The target was a DUF4440 domain-containing protein from Chitinophaga.

Target sequence: MNLTATASSMIIDFHVDIAKWFRADESLSKDQLLQYFSADFHMEGPGGNTMGLSELAAWLPVAQGSRPDIVITIDKLEVFSTFHHTLAYYEEKQEMKDKTTVRRSSAVFRMEDGKLKWWQLKEEWI

Starting binder: RRRRRRRRRRRVIVFTLYLFFRDARRIYRALERLFRRFRRRRRRRRGRGQYRVEFINLNTGRVIRMTLEHALYFVRMHLRWLEEQRRQ

In silico complex, binder last:
């Protein structure tokens, strides 16, 4: 398994999926979105707020359809693996008709039961 | 006003990926001390994000450059993972 390629694909695919979710695409389920993440997932958002998996799961129904014109672009993606984890450093641009935001993000993935899972995420506005 | 445009160069701290993960606790303490100093000065416009950390993969020659805050986050997460593996 090429862990850096796998993590790169997960980052790209998740952001395609979450953009569909924001646009209320009914072909996706909440469970499909949650499968990217470790049960022990934890993140630090750009304002210093924190969220674990249960908070993410509770947020997804609120987020569904909430940004119907969103476009998400991933840029400057750097992925590197260690003996123990796979790390990613990237930019996420969210564009809506009257607002654009950019985040600089650090993600940590780890193997769980033979599958690569999103374990940690830190986001910072730029 | 001209003095601000003759700003000091950004400081860059360079690690190999091997050294980074081998000596993570020592590196974490050093970076955290630097981050605390800059957090105390973040009301100044030059406090936040001035240091860059470069990780060099000696096998590929690839250089990954990030802010001190994100580098510290990666080291902290690596240390947390090591602790979790030790308990299991």
């Amino acid at each position: 398994m090429n862990l850096t390629a796998t993590a790169s694909s997960m980052i790209i695919d998740f952001h395609v999926d979450i953009a569909k979710w924001f646009r209320a695409d009914e072909s996706l389920s909440k469970d499909q979105l949650l499968q990217y993440f470790s049960a022990d997932f934890h993140m630090e958002g750009p304002g210093g707020n924190t969220m674990g998996l249960s908070e993410l799961a509770a947020w997804l129904p609120v987020a569904q359809g909430s940004r119907p014109d969103i476009v998400i672009t991933i840029d400057k993606l750097e992925v590197f693996s260690t003996f123990h984890h796979t790390l990613a450093y990237y930019e996420e641009k969210q564009e809506m008709k009257d607002k654009t935001t950019v985040r600089r993000s650090s993600a940590v993935f780890r193997m769980e039961d033979g599958k690569l899972k999103w374990w940690q995420l830190k986001e910072e506005w730029i | 006003r001209r003095r601000r445009r003759r700003r000091r160069r950004r400081r860059v701290i360079v690690f190999t990926l091997y050294l980074f993960f081998r000596d993570a606790r020592r590196i974490y303490r050093a970076l955290e001390r630097l981050f605390r100093r800059f957090r105390r000065r973040r009301r100044r416009r030059r406090g936040r994000g001035q240091y860059r950390v470069e990780f060099i993969n000696l096998n590929t020659g690839r250089v990954i450059r990030m802010t001190l805050e994100h580098a510290l986050y990666f080291v902290r997460m690596h240390l947390r993972w090591l602790e979790e593996q030790r308990r299991q």

All structures and outcomes here were computed rather than measured, so every verdict on binding is a prediction.

The first step put glutamate in place of the binder's Arg65, which grazed target Tyr89, and tryptophan in place of Tyr73, which lay against target Glu44, Ser106, Leu121 and Lys122. The pair was predicted to improve binding, and this design became the parent sequence. Trp73 gave up Glu44 and a hydrogen bond to the Leu121 backbone but reached target Ala107, Val108 and Gln120. Its larger ring probably covered these strands better, though neither change was tested alone.

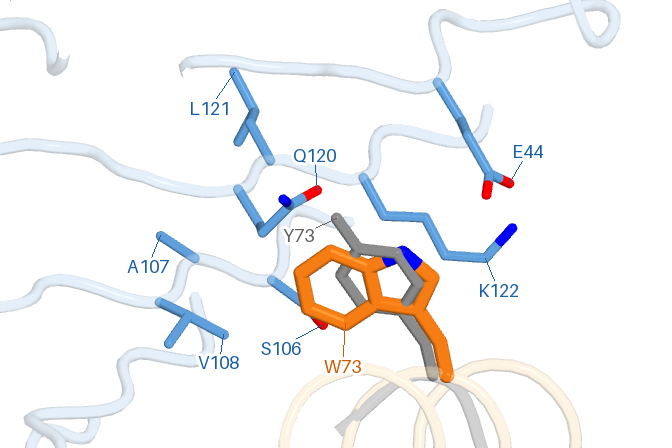
Tryptophan (orange) in place of Tyr73 (gray), with target residues including Ser106, Val108 and Leu121 (blue). In every panel, a dashed line is a polar contact in that particular model; some don't hold up in repeat predictions, and the text doesn't count them.

Next came valine in place of Leu17, tyrosine in place of Phe74 and aspartate in place of Arg80. On the target, Leu17 had touched Phe80, Arg80 had touched Trp119, and Phe74 had covered Leu87, Ser106 and Val108. The modelled interaction got much weaker, with no reliable placement of the binder. A hydroxyl may have suited that largely nonpolar patch poorly, but the two shortened side chains could also have been responsible.

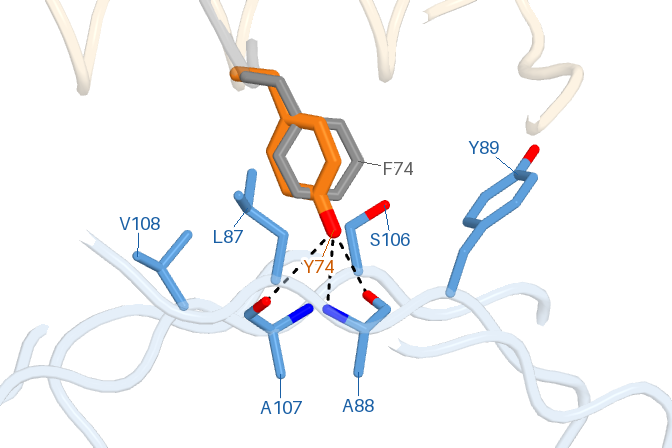
Tyrosine in place of Phe74, near target Leu87, Ser106 and Val108.

The third step put tyrosine in place of both Glu69 and Glu84, which formed salt bridges from the binder's second helix to target Lys122 and Arg110. This was a poorer predicted binder. Its position was uncertain, but neutral tyrosine could not have kept either charge pair.

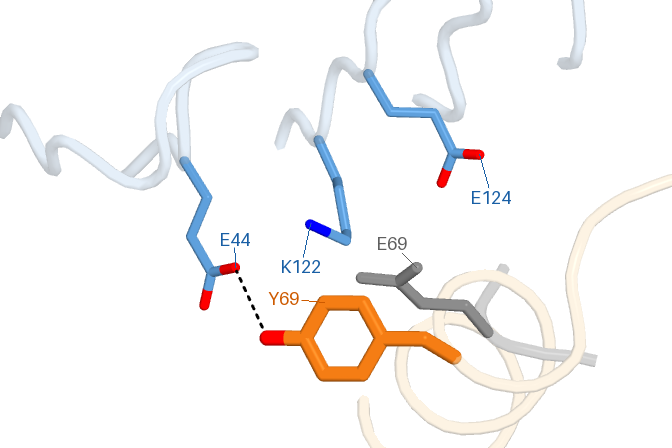
Tyrosine in place of Glu69, near target Lys122 and Glu124.

Glutamate was then tried in place of Phe74, the ring over target Leu87 and Val108, and of Leu82, which had no lasting contact. By the model, binding became far less likely, and no clear complex emerged. Burying a charge against nonpolar side chains was a plausible cost.

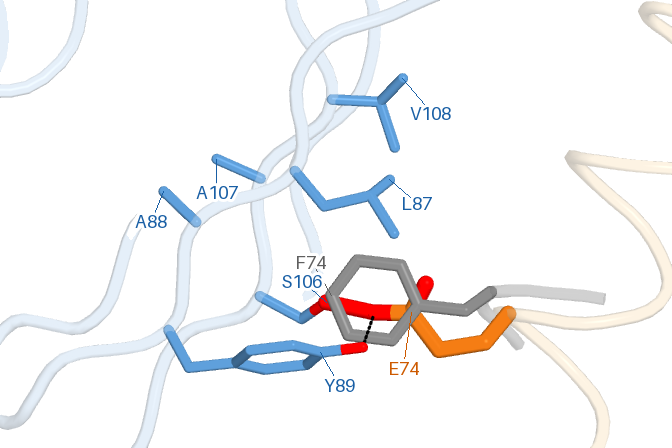
Glutamate in place of Phe74, near target Leu87 and Val108.

The fifth step put proline in place of Glu65, which brushed target Tyr89, and asparagine in place of Met77, which rested on target Val108 and Gln120. The changes were predicted to impair binding severely and left the geometry unresolved. Proline may have disturbed the binder's third strand, while asparagine offered less nonpolar surface.

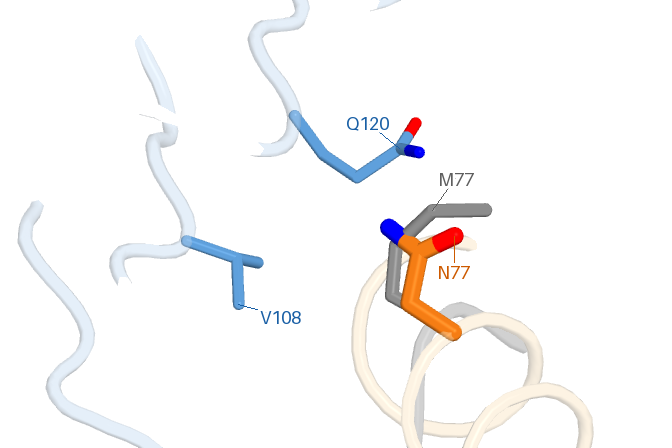
Asparagine in place of Met77, near target Val108 and Gln120.

Serine in place of Thr67, another light contact with target Tyr89, came with isoleucine in place of Met77, still on target Val108 and Gln120. The modelled interaction got stronger, and both changes were kept. Ile77 met target Trp119 and Gln120, Ser67 skimmed Tyr89 and Glu124, and binder Phe74 gained target Phe80. Farther along the helix, the binder's His78, Arg80 and Glu84 lost contacts, so the interface gave no simple explanation.

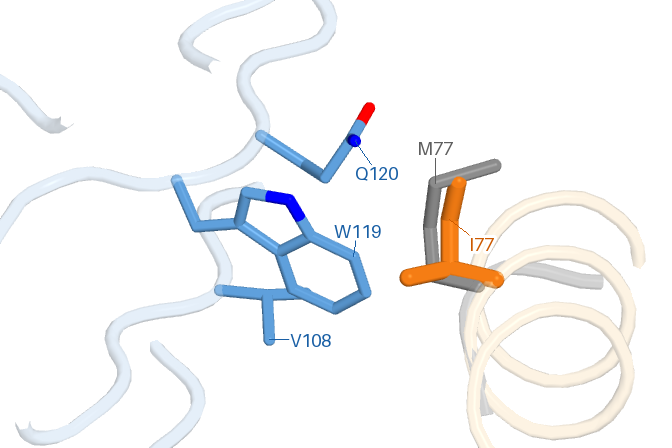
Isoleucine in place of Met77, near target Val108, Trp119 and Gln120.

On the third strand, valine went in place of Ile64, which touched target Glu78 and Phe80, and glutamate in place of Met66, which lay on target Tyr89. The result was a much poorer predicted binder that could not be placed reliably. Less nonpolar coverage of the two aromatic rings was a likely cause.

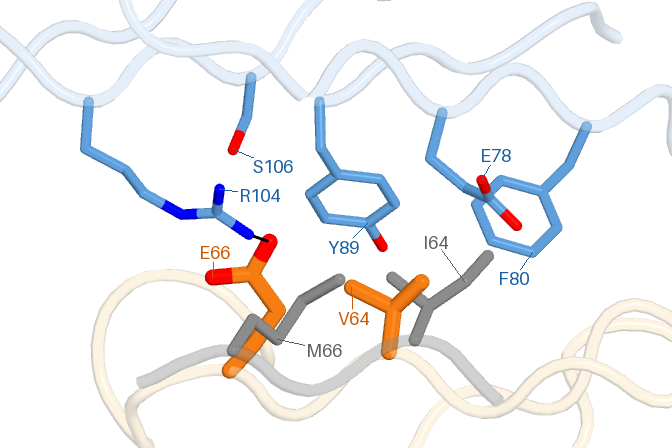
Valine in place of Ile64 and glutamate in place of Met66, near target Glu78, Phe80 and Tyr89.

The eighth step put leucine in place of both Tyr18 and Trp73, and aspartate in place of Glu69. Tyr18 had no regular partner, Trp73 spanned target residues 106 to 108 and 120 to 122, and Glu69 paired with target Lys122. Predicted binding fell sharply. No dependable structure resulted, but the smaller side chains at 69 and 73 may have fallen short of their partners.

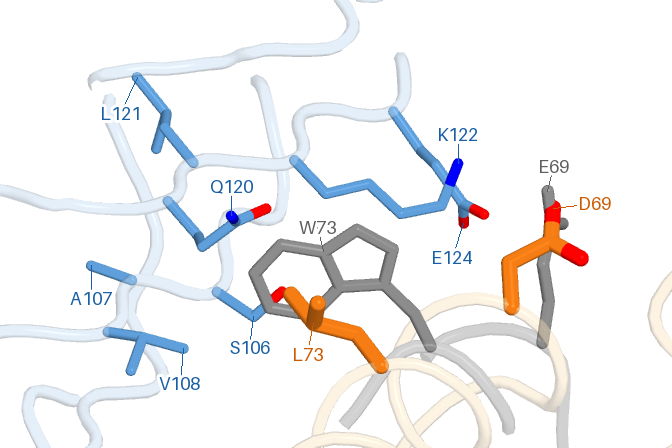
Leucine in place of Trp73 and aspartate in place of Glu69, near target Val108, Leu121 and Lys122.

Leucine in place of Trp73 was tried again, now with tyrosine in place of Glu69; both old residues touched target Lys122. This design was far less likely to bind, by the model, and its orientation was unclear. The two steps suggested that the broad ring mattered, although both also altered position 69.

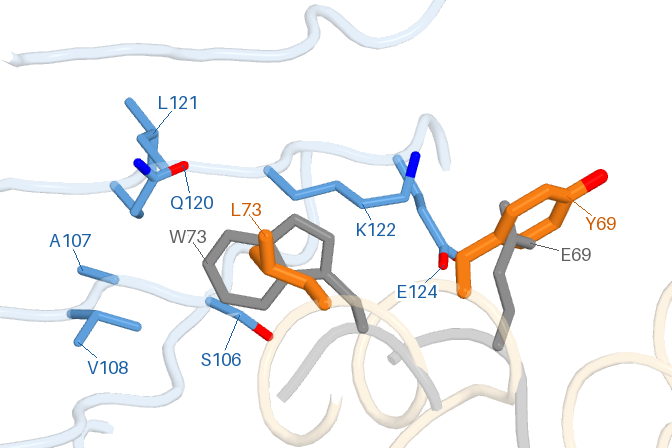
Leucine in place of Trp73 and tyrosine in place of Glu69, near target Ser106, Lys122 and Glu124.

The tenth step put glutamine in place of Arg62, histidine in place of Glu65 and arginine in place of Phe74. On the target, these had respectively paired with Glu78, grazed Tyr89, and covered Phe80, Leu87, Ser106 and Val108. The modelled interaction got far weaker, with no trustworthy arrangement. Polarity at 74 was again a suspect, as was removal of the salt bridge.

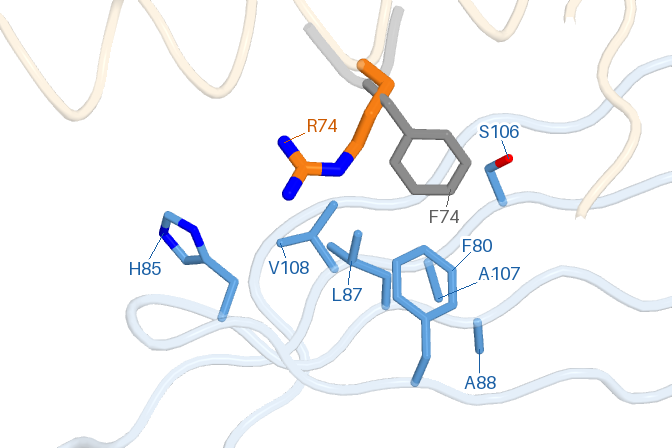
Arginine in place of Phe74, near target Phe80, Leu87 and Val108.

Glutamate then went in place of Arg62, the partner of target Glu78, and isoleucine in place of Arg76, which only just reached target Glu44. The pair was predicted to impair binding greatly. Contacts could not be assigned, but the charge reversal at 62 probably turned attraction into repulsion.

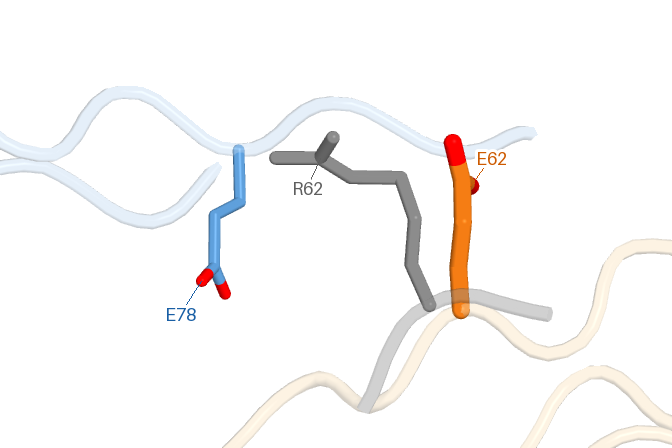
Glutamate in place of Arg62, near target Glu78.

The twelfth step put tyrosine in place of Asn57, which had no consistent contact, and glutamine in place of His70. The histidine sat among target Tyr89, Arg104, Ser105 and Lys122 and hydrogen-bonded to Ser106 and Glu124. This was a far poorer predicted binder. Gln70 kept only Tyr89 and the Ser106 bond, binder Glu69 lost its salt bridge, and Tyr57 merely brushed target residues 80 to 82. The amide apparently could not reproduce the ring's close fit.

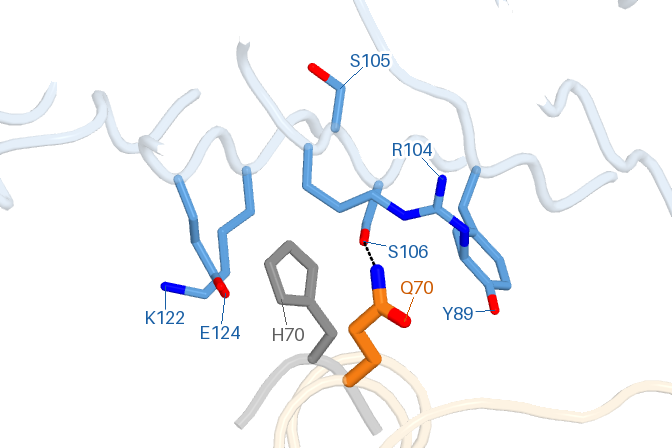
Glutamine in place of His70, near target Tyr89, Ser106 and Glu124.

The next step put arginine in place of Asn59, a loop residue without a target partner, phenylalanine in place of His78, which skimmed target His84, and leucine in place of Trp81, which leaned on target His84, His85 and Trp119. By the model, the design was more likely to bind, and it became the parent sequence. The binder shifted: Phe78 met target Leu87, Leu81 met His85 and Val108, and binder Phe21 moved onto target Phe80. Arg59 stayed unengaged. A better nonpolar fit along the helix may explain the gain, though no change was isolated.

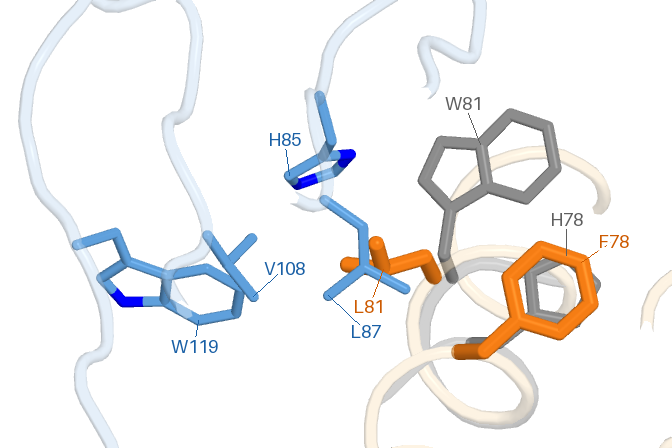
Leucine in place of Trp81 and phenylalanine in place of His78, near target His85, Leu87 and Val108, with the old binder laid onto the new pose.

In the first helix, leucine went in place of Arg25 and valine in place of Glu32, neither of which engaged the target. The modelled interaction got weaker. The new residues also stayed clear, yet binder Ile64 lost target Phe80, and binder Glu84 no longer rested against target His85. Any effect was presumably indirect.

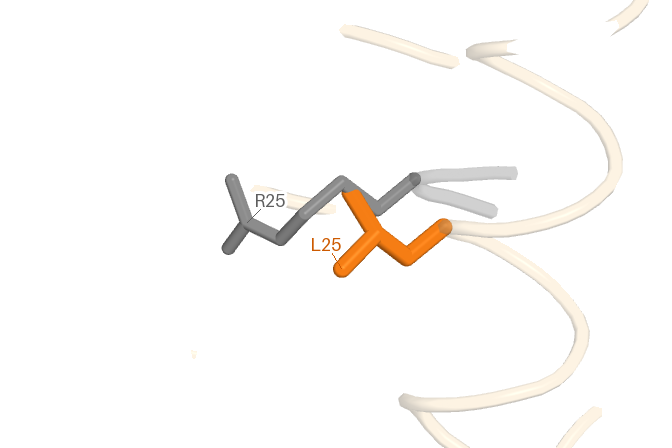
Leucine in place of Arg25, with no target residue close enough to draw.

The fifteenth step put leucine in place of Phe21, which touched target Phe80, and alanine in place of Glu69, which paired with target Lys122. The changes were predicted to impair binding substantially. Leu21 and binder Ile64 both lacked the Phe80 contact, and Ala69 scarcely reached Lys122. Losses at two separate sites probably added up.

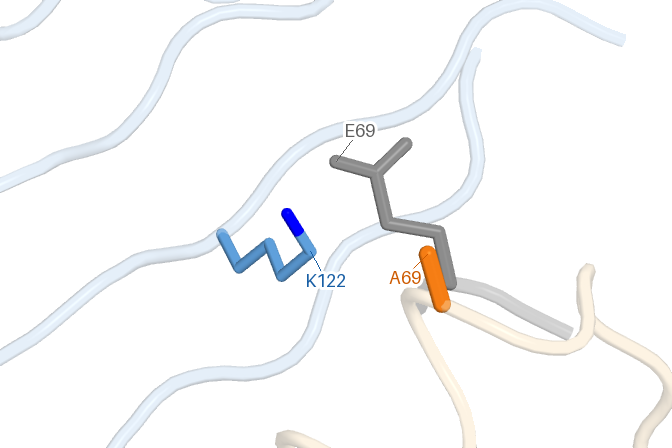
Alanine in place of Glu69, near target Lys122.

Alanine in place of Glu69, the partner of target Lys122, was next combined with phenylalanine in place of Leu34, which made no regular contact, and isoleucine in place of Arg52, which lay near the like charge of target Arg104. This was a poorer predicted binder. Ala69 and Phe34 had no lasting partners, Ile52 grazed Arg104, and binder Trp73 lost target Gln120 and Leu121. Any relief of repulsion seemingly did not repay the lost salt bridge and packing.

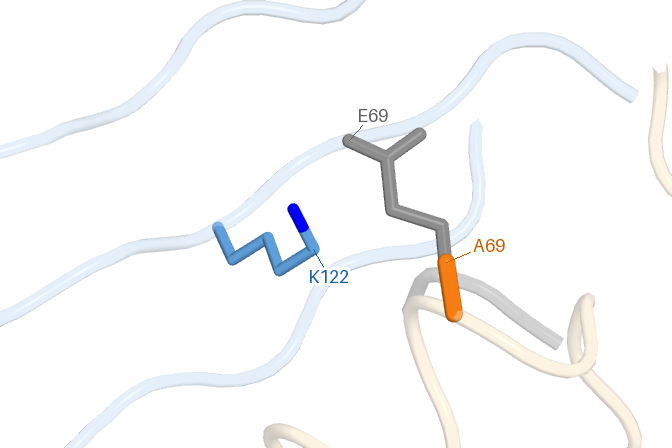
Alanine in place of Glu69, shown with target Lys122.

The seventeenth step put histidine in place of Met66, tryptophan in place of Glu69 and tyrosine in place of Glu84, whose target partners were Tyr89, Lys122 and His85, respectively. The modelled interaction got much weaker, and no credible complex formed. Crowding by the rings or loss of the acidic groups could have been responsible.

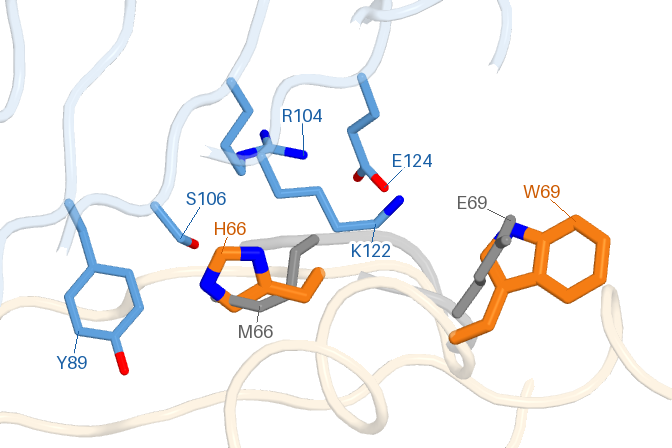
Histidine in place of Met66 and tryptophan in place of Glu69, near target Tyr89, Lys122 and Glu124.

The best design was that of the thirteenth step, a far better predicted binder than the start, with a confidently modelled interface. It carried the new residues Arg59, Glu65, Ser67, Trp73, Ile77, Phe78 and Leu81.

Final binder: RRRRRRRRRRRVIVFTLYLFFRDARRIYRALERLFRRFRRRRRRRRGRGQYRVEFINLRTGRVIEMSLEHALWFVRIFLRLLEEQRRQ

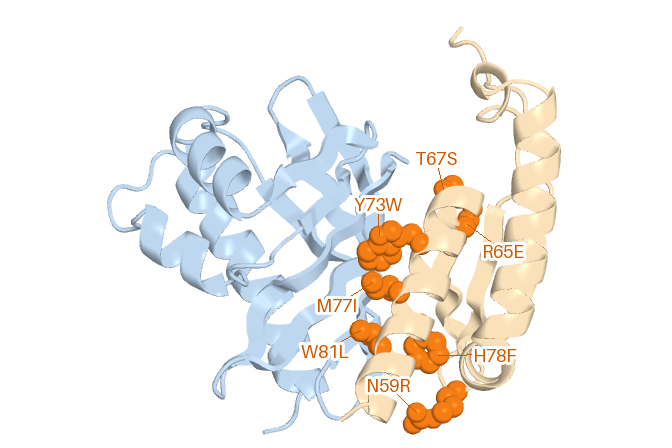
The final complex, with the target pale blue, the binder pale orange and side chains that differ from the start as orange spheres.

The predictions favored a binder that laid a helix and a strand across the target's strands. On the helix, they favored tryptophan at 73 over target Ser106 and Gln120 to Lys122, histidine at 70 bonding to target Ser106 and Glu124, and nonpolar residues at 74, 77, 78 and 81 around target Leu87 and Val108. The binder's Leu17, Phe21, Ile64 and Met66 supplied nonpolar cover for target Phe80 and Tyr89. Complementary charges completed the fit, with binder Arg62, Glu65 and Glu69 facing target Glu78, Arg104 and Lys122. Although changes always came in groups, the predictions argued against adding polarity at 66, 74 or 77, shrinking the ring at 73, and replacing Arg62, Glu69 or His70.